Target, large ribosomal subunit protein uL13 from Candidatus Doudnabacteria: MKTTLVKVQDVTRKWHRINAADYTLGRLCSRVAKVLAGRHKIDYTPSVDMGDFVVIINAAKIKLSGRKLDQKKYTRYSGYPGGITTTSMRTMFENTPDRIFQEAIRGMLPKTKHAKSMLRRLRIVKDDQHKFQIDQDIK

Starting binder: MEDFIEEAFEEADKGDYEEAARKMLKEFKKILRKGKISPEEMDLMFVMYIIFVLEVREKMEEKGEDEGDVKEFEKLMDEVYEIFVDKYKKDDDQ

The binder's third and fourth helices meet a largely helical site on the target, where hydrophobic L25, M89, M92, I100, A104 and M108 lie among charged residues such as R27, R31, R99 and E103. Structures here are predicted, and every binding outcome is computed from them rather than measured. Each step mutates the baseline, the best binder so far.

## Step 1: Y88Q

Binder Y88, in helix 4, rests against target G26 and R27. What does Y88Q do?

Prediction: Binding is much weaker, and the mutation is dropped. No reliable pose emerges, so new contacts cannot be read. Glutamine probably cannot replace a flat ring lying over the exposed backbone at glycine.

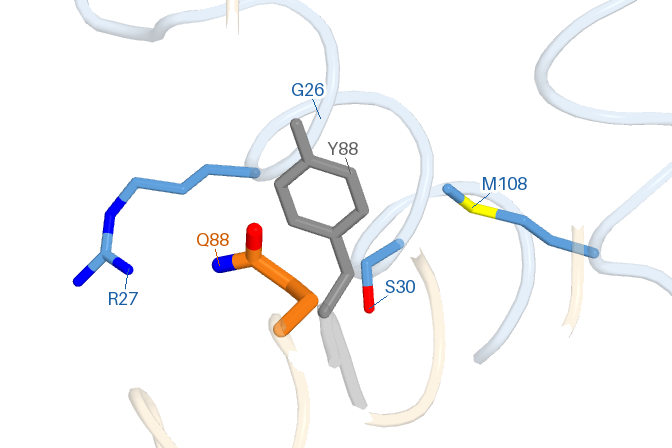
Y88Q near target G26, R27, S30 and M108, with the old side chain gray, the new one orange and target residues blue. Only one of the repeated predictions is pictured each time, with dashes for its possible hydrogen bonds; only those that persist from model to model count as bonds in the text.

## Step 2: L44E

In helix 3, L44 touches target L69. How does L44E fare?

Prediction: The mutant binds more tightly and becomes the baseline. E44 lies against target S65. That contact explains little, but an acid may suit the nearby positive charges of target R67 and K68.

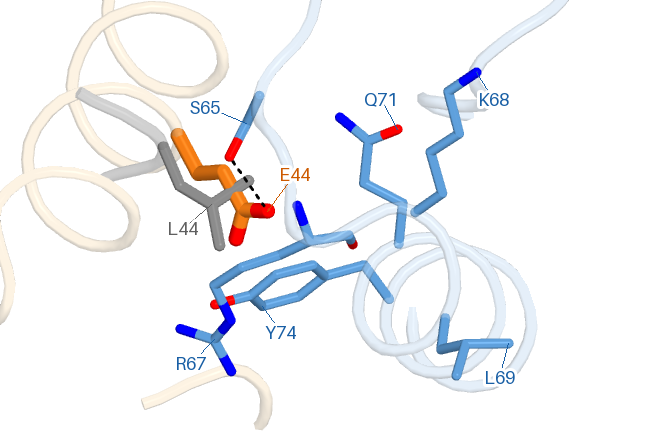
L44E beside target S65, R67, K68 and L69.

## Step 3: D92E

D92, in helix 4, hydrogen-bonds to target S30 and forms a salt bridge with R31. What follows from D92E?

Prediction: Binding is essentially unchanged, so D92 stays. The longer acid leans on target S30 and keeps that hydrogen bond but loses the bridge, perhaps an even trade.

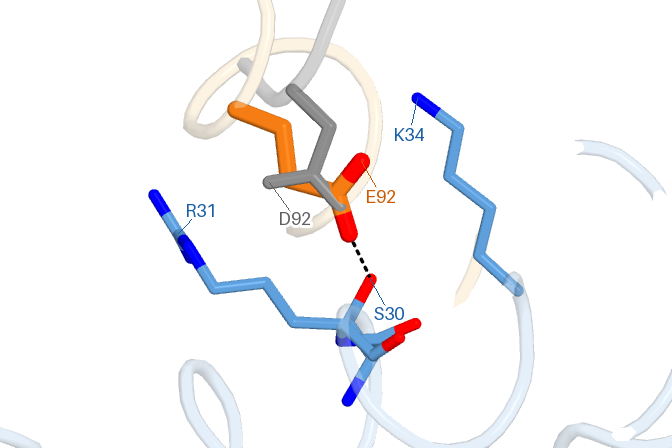
D92E near target S30, R31 and K34.

## Step 4: F46L

F46, in helix 3, nestles among target L25, G26, A104 and M108. What is the effect of F46L?

Prediction: Binding holds about level, and F46 remains. Leucine reaches only target L25 and M108. The pose shifts, and new contacts, including binder E40's hydrogen bond to the target G66 backbone, may offset the losses.

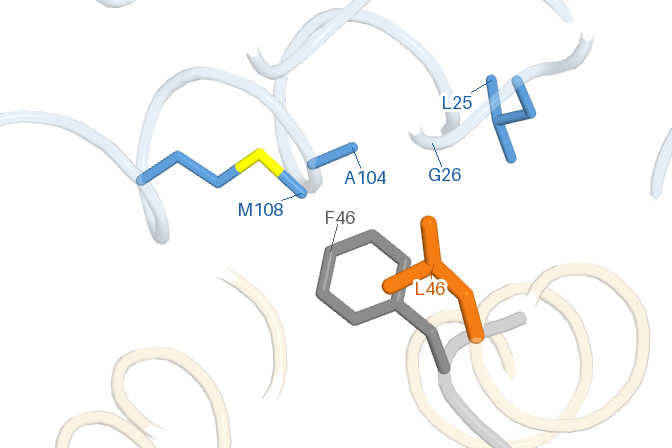
F46L among target L25, G26, A104 and M108.

## Step 5: I51F

I51, in helix 3, contacts target I84, M89 and M92. How does I51F compare?

Prediction: Binding is stronger, and F51 joins the baseline. The ring leaves target I84, keeps both methionines and adds F93 and I100, probably filling this hydrophobic patch more completely.

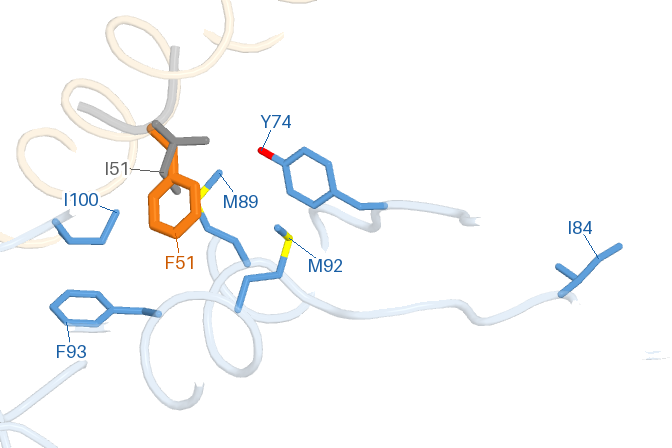
I51F with target I84, M89, M92, F93 and I100.

## Step 6: E2Q

E2, in helix 1, sits against target K68. Does removing its charge with E2Q matter?

Prediction: Binding stays about the same, and the baseline stands. Q2 touches target K72 instead, suggesting that this peripheral charge contributes little.

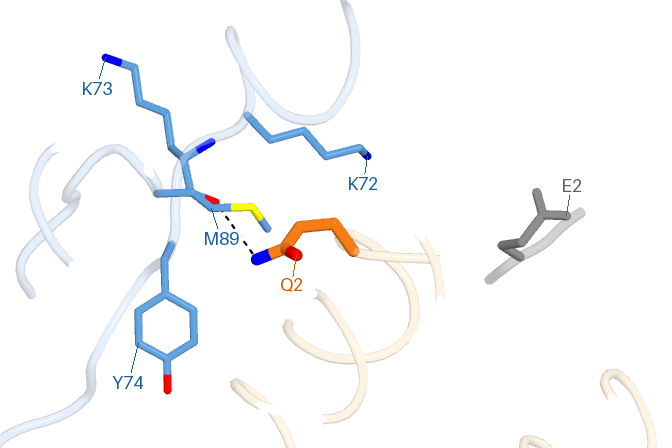
E2Q near target K72, K73 and Y74, with the old binder laid onto the new pose.

## Step 7: L54R

L54, in helix 3, lies along target R99 and E103. What happens with L54R?

Prediction: The mutant binds far more weakly and is discarded. R54 touches target I100 but brings positive charge close to R99, and binder Y81 loses a hydrogen bond to target E103. Repulsion is a likely cause.

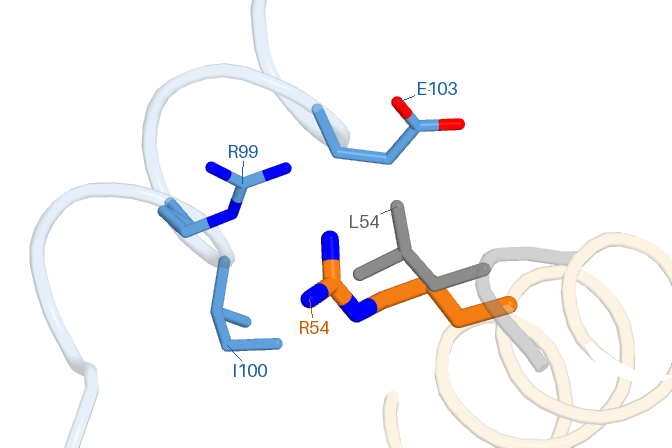
L54R near target R99, I100 and E103.

## Step 8: F46Y

F46 occupies the pocket of target L25, G26, A104 and M108. What does adding a hydroxyl through F46Y do?

Prediction: Binding shows no real change, so F46 stays. Tyrosine keeps those contacts, reaches target C29 and hydrogen-bonds to the A104 backbone. The cost of burying a polar group may cancel the gain.

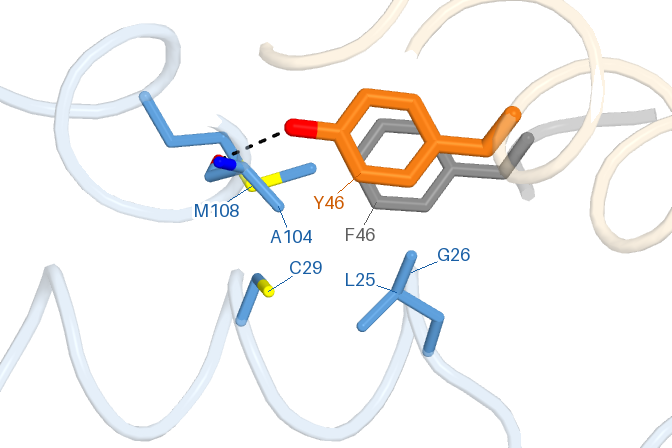
F46Y among target L25, G26, C29, A104 and M108.

## Step 9: D92E

With F51 in the baseline, D92 touches target R31 and forms a salt bridge with it. How does D92E fare in this setting?

Prediction: Binding is improved, and E92 is carried forward. It lies against target S30 and R31, hydrogen-bonding to S30 and the R31 backbone. These contacts seem to outweigh the lost bridge. Step 3 lacked the R31 contacts, so the benefit apparently depends on context.

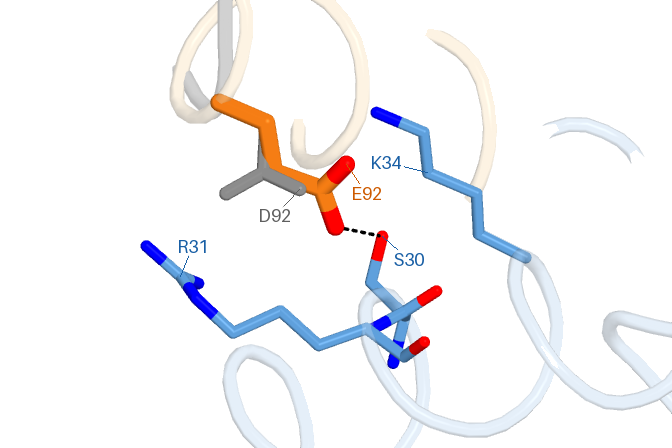
D92E beside target S30, R31 and K34.

## Step 10: E6D

E6, in helix 1, only grazes target K72. What comes of shortening it with E6D?

Prediction: Binding is reduced, and E6 is retained. D6 grazes the same lysine, so contacts do not explain the loss. Aspartate's lower helix propensity may contribute.

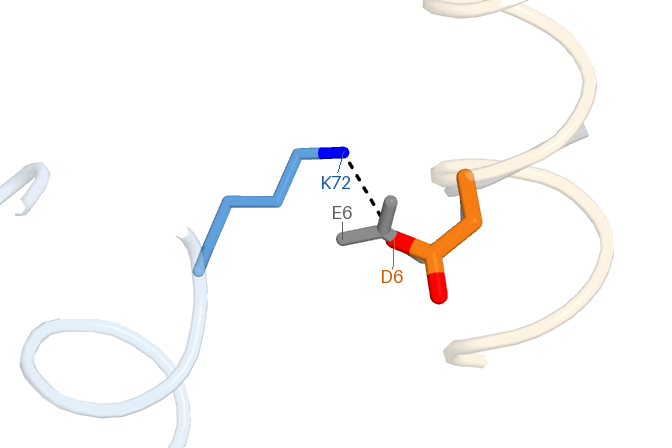
E6D near target K72.

## Step 11: E44I

E44 now touches target G66 and K68 and hydrogen-bonds to the backbone of R67 and K68. What does E44I do?

Prediction: The binder holds on more weakly, so E44 stays. Isoleucine touches target L69, as the original leucine did, but cannot make those hydrogen bonds, which probably matter more.

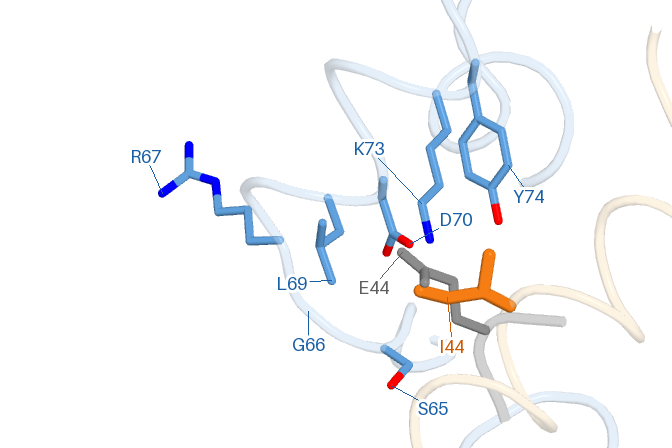
E44I near target S65, G66, R67 and L69.

## Step 12: D43E

D43, in helix 3, touches and hydrogen-bonds to target T24. How does the longer acid of D43E compare?

Prediction: Binding is weaker, and the mutation is set aside. E43 keeps the target T24 contacts and adds hydrogen bonds to the backbone of L25 and G26. The contacts leave this loss unexplained.

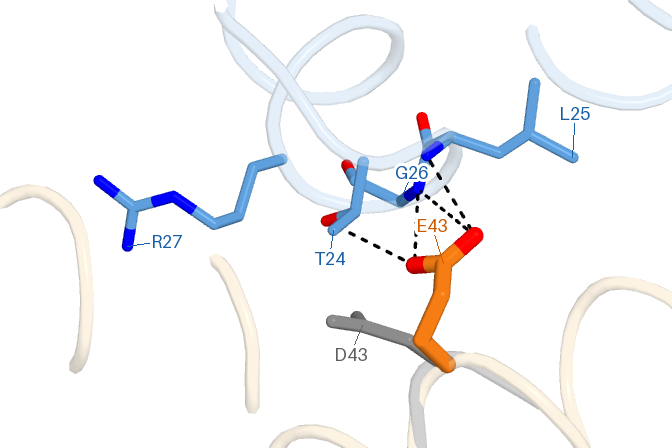
D43E beside target T24, L25, G26 and R27.

## Step 13: Y81W

Y81, in helix 4, rests on target G107 and hydrogen-bonds to both the side chain and backbone of E103. What follows from Y81W?

Prediction: Binding is greatly reduced, and Y81 remains. Tryptophan touches target A104 and G107 without the E103 hydrogen bonds, while binder E92 loses contact with target R31. The missing hydroxyl and added bulk probably both hurt.

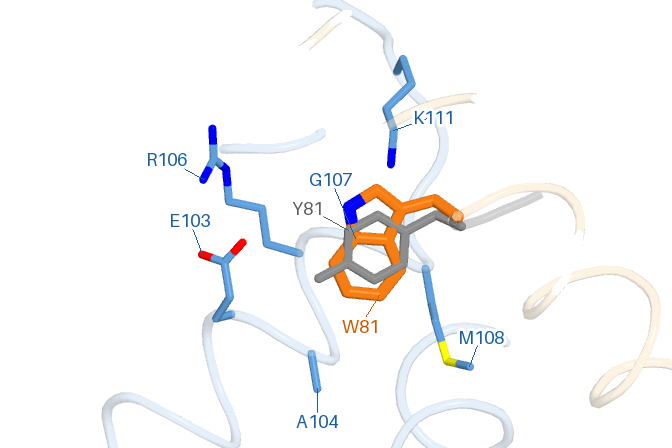
Y81W near target E103, A104 and G107.

## Step 14: E44R

E44 engages target G66, R67 and K68. What happens when E44R reverses its charge?

Prediction: The mutant binds more weakly and is dropped. R44 touches target L69 and hydrogen-bonds through its backbone to S65, but the bonds to R67 and K68 disappear. Like leucine and isoleucine, arginine lacks the carboxylate this stretch seems to prefer.

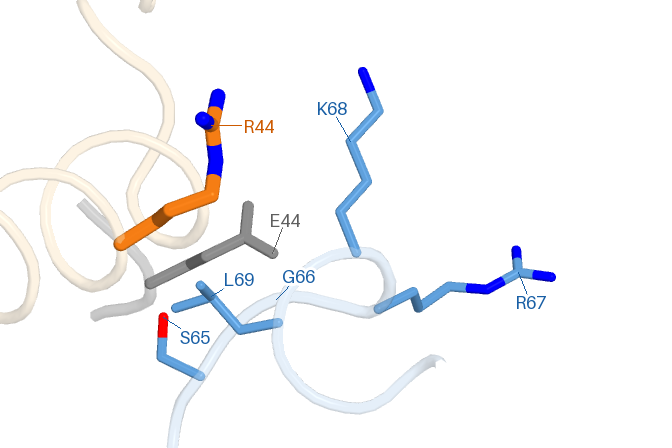
E44R along target S65, G66, R67, K68 and L69.

## Step 15: D91F

D91, in helix 4, forms a salt bridge with target R27. What is the effect of D91F?

Prediction: Binding weakens, so D91 is kept. The ring merely brushes target R27, apparently too little to replace the charge pair.

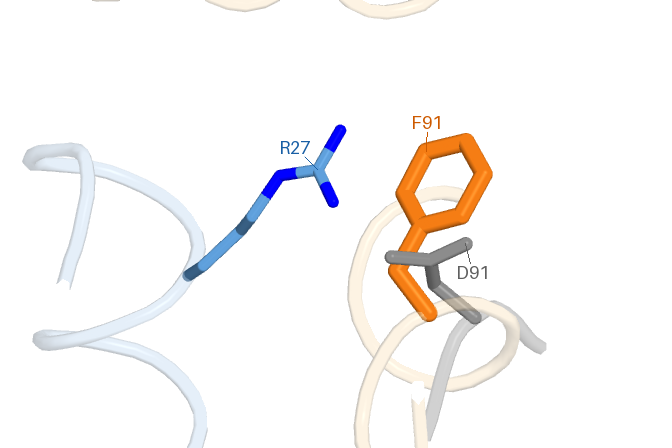
D91F near target R27.

## Step 16: E55H

E55, in helix 3, makes glancing contact with target Y74. How does E55H fare?

Prediction: Binding is reduced, and the baseline stands. H55 finds no lasting partner, and binder E44 loses its hydrogen bonds to the target R67 and K68 backbone. The harm may therefore be indirect.

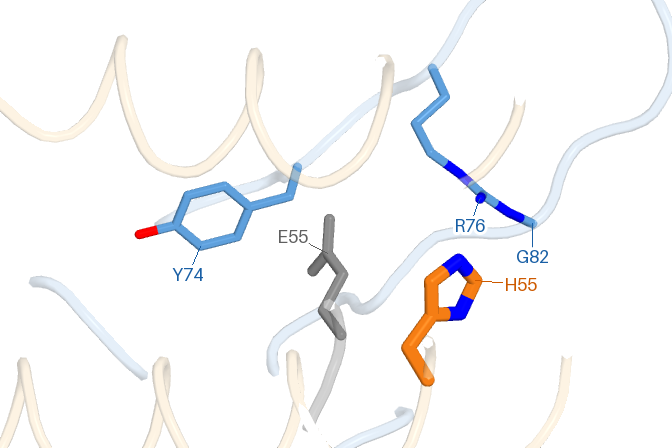
E55H near target Y74, R76 and G82.

## What the target wants

The best design carries L44E, I51F and D92E and is predicted to bind much more tightly than the start.

Final binder: MEDFIEEAFEEADKGDYEEAARKMLKEFKKILRKGKISPEEMDEMFVMYIFFVLEVREKMEEKGEDEGDVKEFEKLMDEVYEIFVDKYKKDEDQ

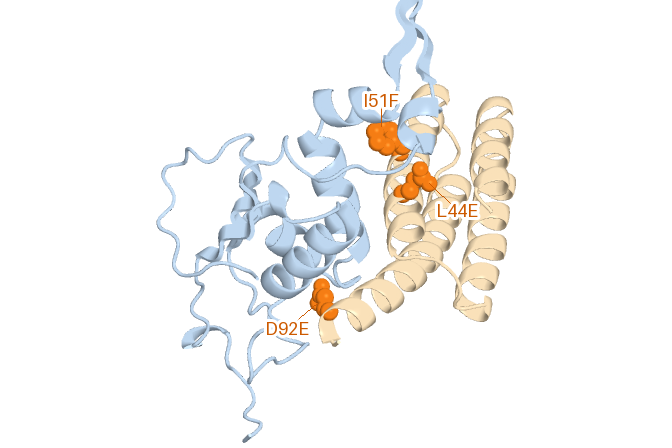
The final complex, with the target pale blue, the binder pale orange and side chains that differ from the start as orange spheres.

The predictions favor a hydrophobic center on binder helix 3: phenylalanine at 51 against target M89, M92, F93 and I100, and leucine at 54. Binder position 46 accepts phenylalanine, leucine or tyrosine. On helix 4, they favor tyrosine at 81 to hydrogen-bond with target E103, and at 88 to cover target G26 and R27.

Around the center, acids are preferred: binder D43 at target T24, E44 at the R67 and K68 backbone, D91 at R27 and, with F51 present, E92 at S30 and R31. Binder E6 and E55 are also best retained despite their light contacts.

The predictions argue against positive charge at binder 44 or 54, glutamine at 88, tryptophan at 81, and hydrophobic replacements for the acids at 44 and 91. Even swapping aspartate and glutamate can matter, and extra hydrogen bonds alone do not ensure stronger predicted binding.